Single changes to a nanobody against an acetolactate synthase small subunit

The target is the acetolactate synthase small subunit from a Candidatus Saccharibacteria bacterium.

Target sequence: MKREGDHTYTLTLHVWNRPGVLVRCAQVFNRRSHNIESLHVTASGDEDISIMTITAFGKPAKMHQIVMQLQKIIDVKSVAEHQEA

Starting nanobody, numbered sequentially along the chain: QVQLVESGGGSVQAGGSLRLSCAASGQTSRLAVMGWFRQAPGKEREGVAALEIRDGNTYYADSVKGRFTVSLDNAKNTVYLQMNSLKPEDTALYYCAAARVFYSGGLTVERYDYWGQGTQVTVSA

The predicted pose of the binder on its target:
Amino acid sequence: MKREGDHTYTLTLHVWNRPGVLVRCAQVFNRRSHNIESLHVTASGDEDISIMTITAFGKPAKMHQIVMQLQKIIDVKSVAEHQEA
Amino acid sequence: QVQLVESGGGSVQAGGSLRLSCAASGQTSRLAVMGWFRQAPGKEREGVAALEIRDGNTYYADSVKGRFTVSLDNAKNTVYLQMNSLKPEDTALYYCAAARVFYSGGLTVERYDYWGQGTQVTVSA
């Protein structure tokens, strides 16, 4: 549910395609009681790497904290954060 | 640790072109973004261009749009800045930078983790 002052964020993660990576990424949101609006995982051109796309609403400071935690997950190779208008 | 080494700087007359190179070495597999920044004497460092490594998206300061192009050679871990139609106002020390996380905008100095030593670009009238 989008609240006043919230922005829409799209997070694109490149992750190793291994069991448990999805749960660990989702737990970053769950521990903060932060709703995931959508989550999609697709193949990359490398069968060992998947692309995980997460959308969420929130304020910049909280999203920054989420991004910092996501990039610390060992199976997460990279994180890109895009703030929508 | 990531090391960044710039090259390709020099002096040209206004209207000329230069191509800067930045080679990345070390633990480059987790980099999300590489970019170019510049600092003229007496001014603050400002973003010029950036490229998202995984998706190829590019970002440019308004002052260089249409004149500068950032590109990446993944095989060599090298980012380039093609600078065309150079103006005296482009005179600056140009820095390569990289980060493990990309943030919207792409040109915010404080979001970059690794920096090169800089290469001088001088554009004479």

All structures and binding outcomes here are predicted, and none is measured.

The first mutant carries R54Y in CDR2, where the arginine packs on target H14 and lies near the like charge of target K77. Computed binding goes up sharply. Y54 keeps H14, packs on target K77 and S78, and hydrogen-bonds to K77, probably replacing repulsion with a favorable contact. The change is kept.

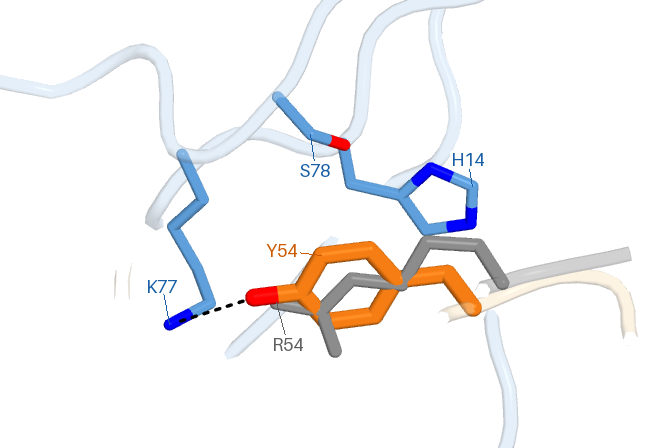
R54Y with target H14, K77 and S78, showing the old side chain in gray, the new one in orange and target residues in blue. Throughout, dashed lines are the polar contacts of just the one model drawn; a bond that most other predictions lack is treated as absent in the text.

S104G removes a CDR3 side chain from a residue that hydrogen-bonds with target E81 and Q83 and packs on H82 and Q83. This is expected to reduce affinity greatly. G104 retains only a backbone hydrogen bond to E81, and binder Y54 and Y103 also lose contacts. Serine probably steadies the loop against this target strand.

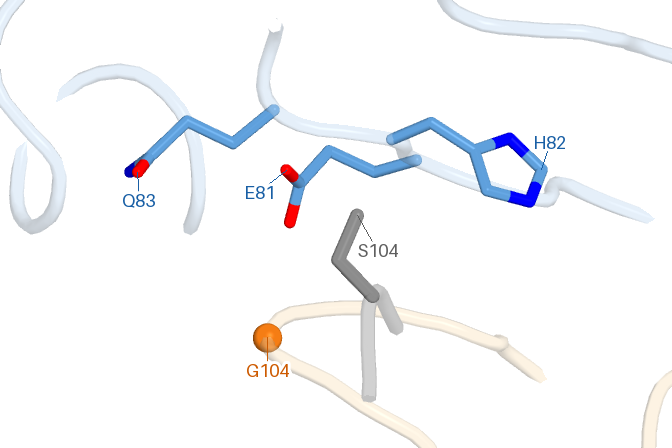
S104G with target E81, H82 and Q83.

Y103F removes the hydroxyl from a CDR3 residue that hydrogen-bonds to target H64 and packs on H64, V67 and E81. Computed binding goes up. F103 loses the hydrogen bond but adds packing on target M68, suggesting that this helix face prefers a nonpolar ring. The change joins R54Y.

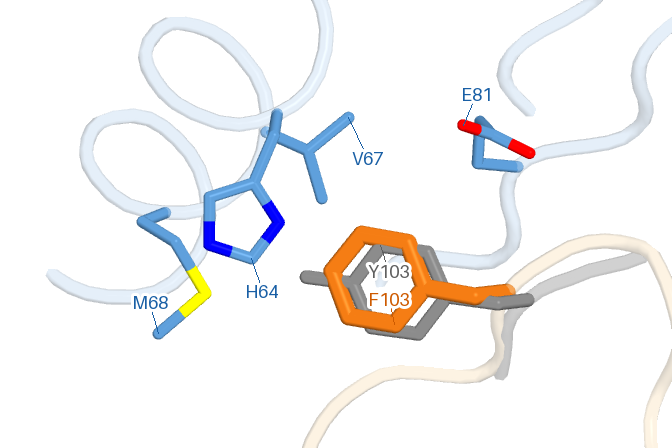
Y103F with target H64, V67, M68 and E81.

D55N neutralizes a CDR2 residue that only grazes target T12 and H14. The mutant is expected to enhance affinity and becomes the best design so far. N55 merely brushes target H82, while binder R30 loses a hydrogen bond to the target Q71 backbone and Y54 leaves target S78. These contacts do not explain the gain.

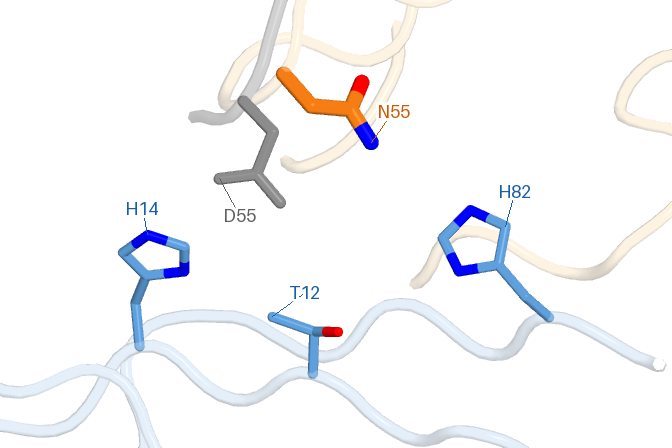
D55N with target T12, H14 and H82.

S104Y puts a large ring in place of the serine that bonds to target E81 and Q83 and packs on H82. Computed binding falls steeply. Y104 keeps its own backbone bonds to E81 and packs on Q83, but the serine's other contacts disappear, as does the bond from binder R100 to target Q71. The site appears to need a small hydroxyl-bearing side chain, so S104 stays.

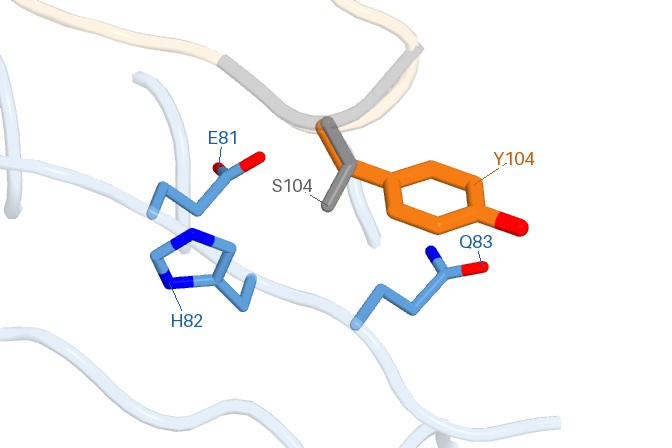
S104Y with target E81, H82 and Q83.

F103L replaces the ring lying on target H64, V67, M68 and E81 with a branched aliphatic group. A large reduction in affinity is expected. L103 no longer reaches M68, and binder V101 gains that contact while losing target V79. Leucine probably covers the patch less well.

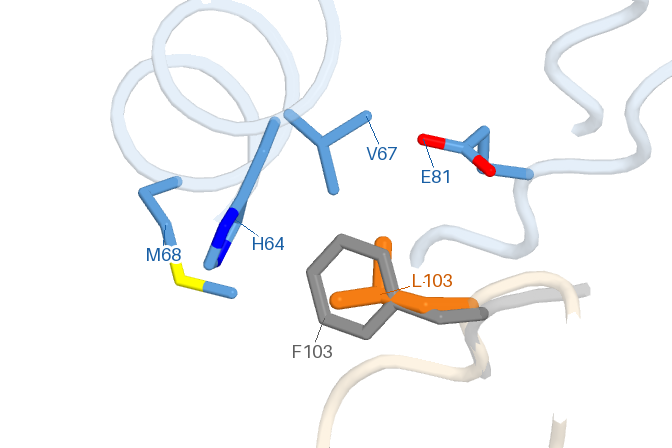
F103L with target H64, V67, M68 and E81.

F102Y adds a hydroxyl to a CDR3 residue whose backbone pairs with target V79 and E81 and which packs on A80 and H82. Computed binding goes down sharply, and F102 is retained. The contacts are unchanged and give no explanation, although the hydroxyl may be poorly accommodated.

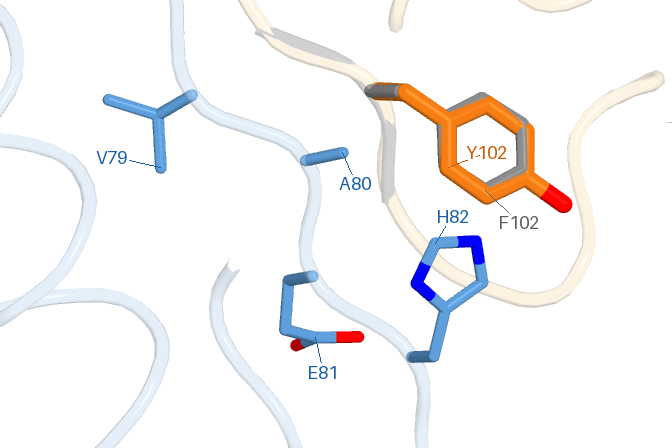
F102Y with target V79, A80, E81 and H82.

F103T places a small polar side chain where phenylalanine covers target H64, V67, M68 and E81. It is expected to reduce affinity. T103 makes only marginal contact with E81, and binder V101 loses target V79. Lost packing is the likely cause, though it does not explain why leucine fares worse still.

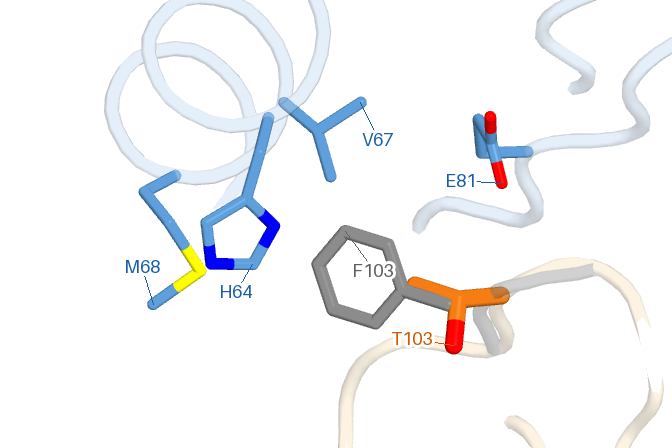
F103T with target H64, V67, M68 and E81.

R100L changes the CDR3 arginine that hydrogen-bonds to target Q71. Computed binding goes down. L100 packs on Q71 instead, and binder R30 trades its bond to the target I74 backbone for one to the Q71 backbone. Nonpolar contact seems a poor substitute for the hydrogen bond, and the arginine stays.

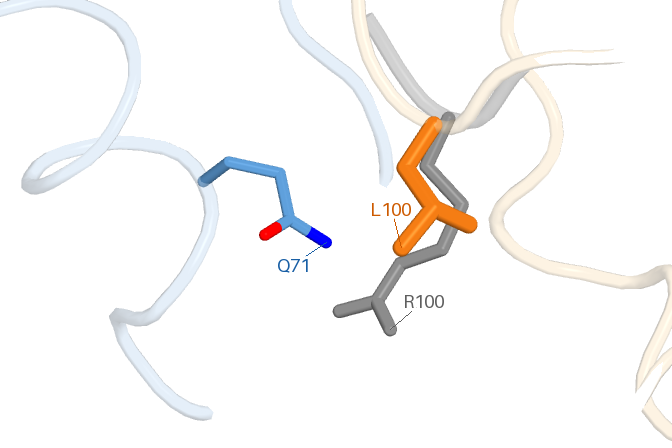
R100L with target Q71.

In CDR1, R30K alters a residue that hydrogen-bonds to the backbone of target I74 and V76. Affinity is expected to drop substantially. K30 loses these bonds and only skims target K77 and S78. Because the charge is conserved, the reach and spread of arginine's hydrogen-bond donors probably matter here.

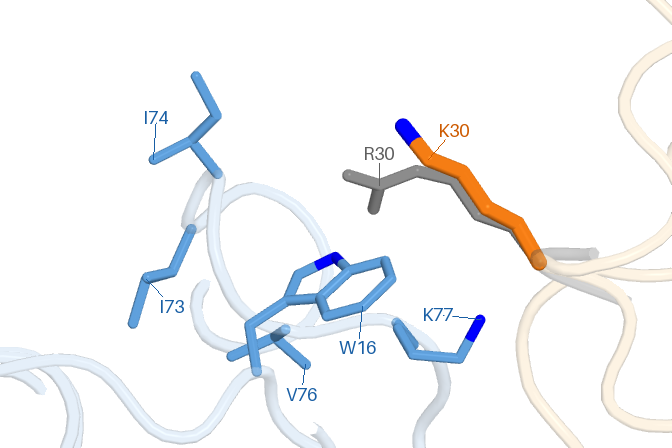
R30K with target W16, I73, I74, V76 and K77.

S104G is tested again, now alongside F103 and N55, with the serine still engaging target E81, H82 and Q83. Computed binding falls far below that of the best design so far. No reliable binding mode emerges, which is consistent with the serine anchoring CDR3.

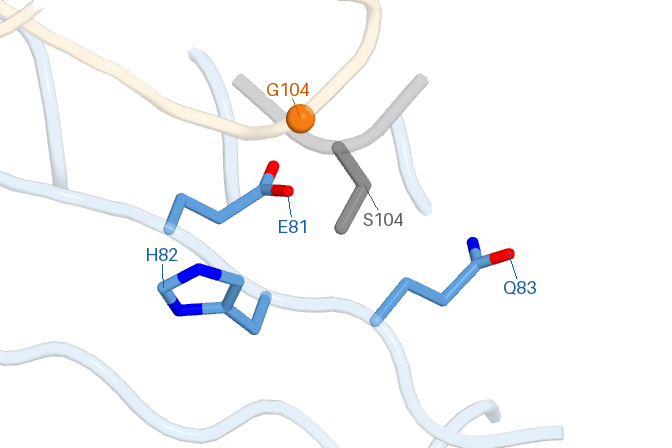
S104G laid onto the earlier design's pose, with target E81, H82 and Q83.

S29V changes a CDR1 residue whose backbone hydrogen-bonds to target K77. It is expected to reduce affinity markedly. V29 loses that bond and scarcely meets K77, while binder R30 loses its bond to the target I74 backbone. The branched side chain may distort the loop.

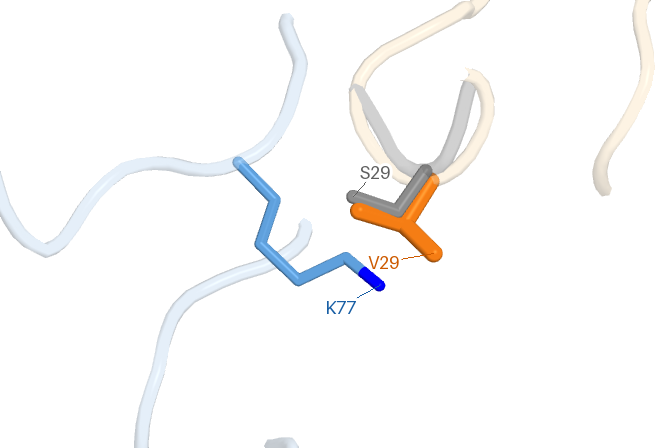
S29V with target K77.

R111E reverses the charge of a CDR3 residue that hydrogen-bonds to target H64. Computed binding is essentially unchanged, and the best design so far stands. E111 has no persistent target contact, so the original bond probably contributes little.

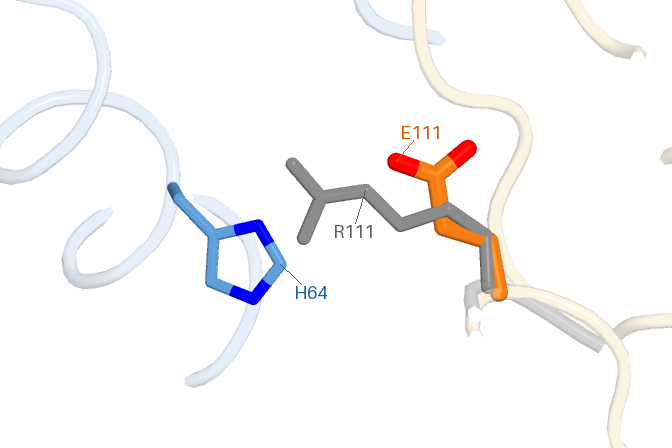
R111E with target H64.

Y59Q replaces a CDR2 tyrosine that now only lightly touches target H82. Computed binding declines. Q59 makes no lasting contact with the target, while binder R30 gains packing on target W16. So small a contact loss does not clearly account for the result.

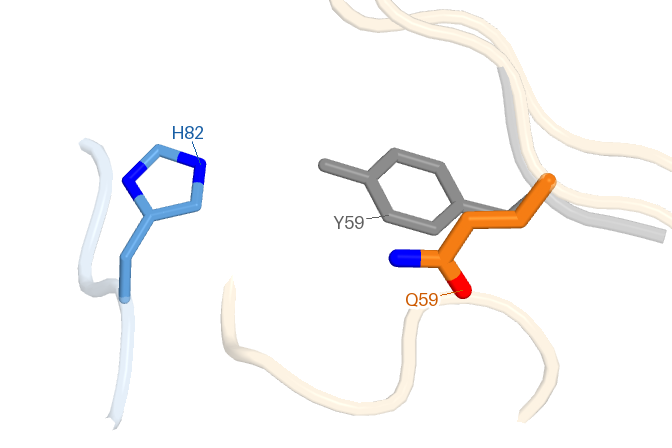
Y59Q with target H82.

A32L enlarges a CDR1 residue at the fringe of target S78 and V79. A severe reduction in affinity is expected. The mutant cannot be placed on the target with confidence, possibly because leucine does not fit the available space.

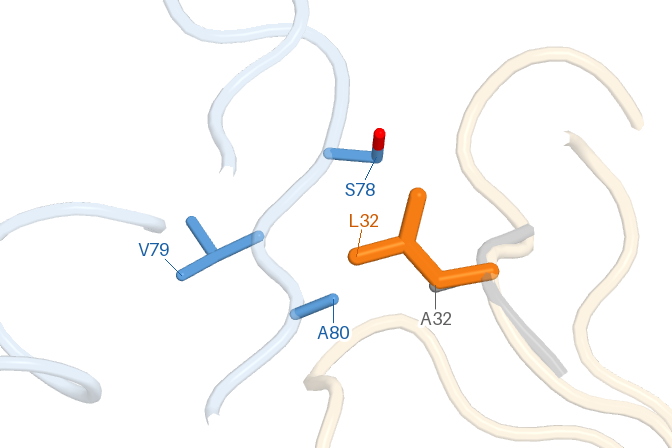
A32L laid onto the earlier design's pose, with target S78, V79 and A80.

E52M replaces the CDR2 glutamate that hydrogen-bonds to and packs on target H82. Computed binding goes down heavily. M52 only grazes target A80, binder F103 loses target M68, and binder S104 loses a bond to the target E81 backbone. The glutamate's polar contact may help hold CDR3 in position.

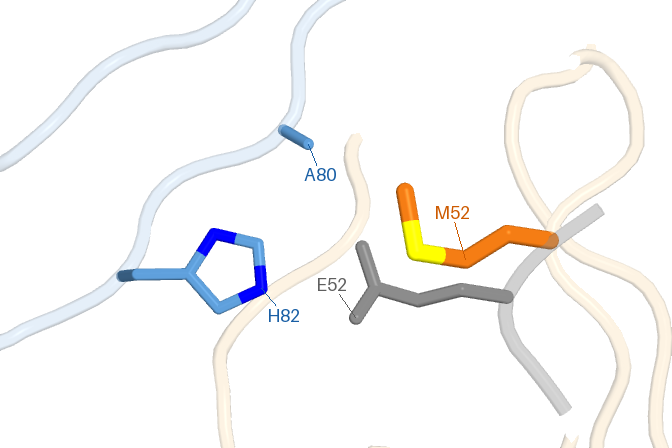
E52M with target A80 and H82.

F102K introduces a flexible, charged side chain where phenylalanine pairs with target V79 and E81 and rests on A80 and H82. It is expected to reduce affinity strongly. The model finds no dependable pose. Together with F102Y, this suggests that the site tolerates polar groups poorly.

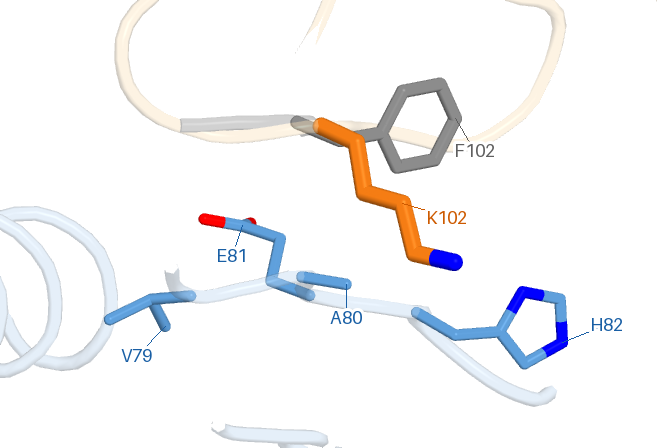
F102K laid onto the earlier design's pose, with target V79, A80, E81 and H82.

The best design overall combines R54Y, D55N and Y103F. Its interface is modelled with confidence, and its computed binding is far above that of the starting nanobody.

Final sequence: QVQLVESGGGSVQAGGSLRLSCAASGQTSRLAVMGWFRQAPGKEREGVAALEIYNGNTYYADSVKGRFTVSLDNAKNTVYLQMNSLKPEDTALYYCAAARVFFSGGLTVERYDYWGQGTQVTVSA

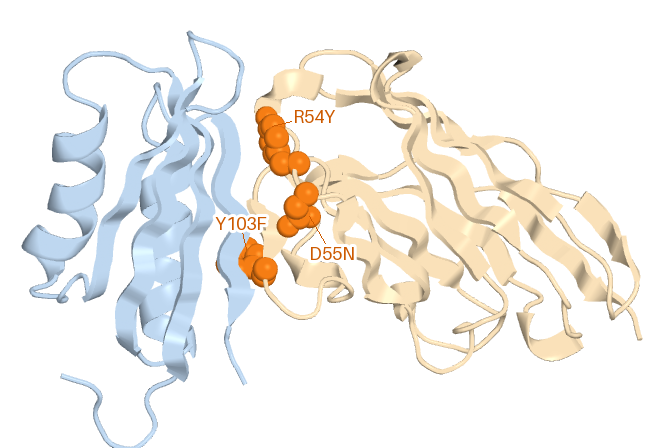
The final complex, with the target in pale blue, the binder in pale orange and side chains that differ from the start as orange spheres.

The predictions favor a binder whose CDR3 pairs with the target strand from V79 to Q83 and covers the adjacent helix. They favor phenylalanine at binder position 102 against target A80 and H82, phenylalanine at 103 against target H64, V67 and M68, and serine at 104 for hydrogen bonds to target E81 and Q83. Binder V101 also packs here, but is never varied.

Around this core, the preferred polar contacts are binder R30 to the target I74 and V76 backbone, E52 to target H82, and R100 to target Q71. Small residues are favored at binder positions 29 and 32, tyrosine at 54 and 59, and asparagine over aspartate at 55, while 111 tolerates charge reversal. The predictions argue against arginine at 54 beside target K77, lysine at 30, added polarity at 102, non-aromatic residues at 103, glycine or bulk at 104, and nonpolar replacements at 52 and 100.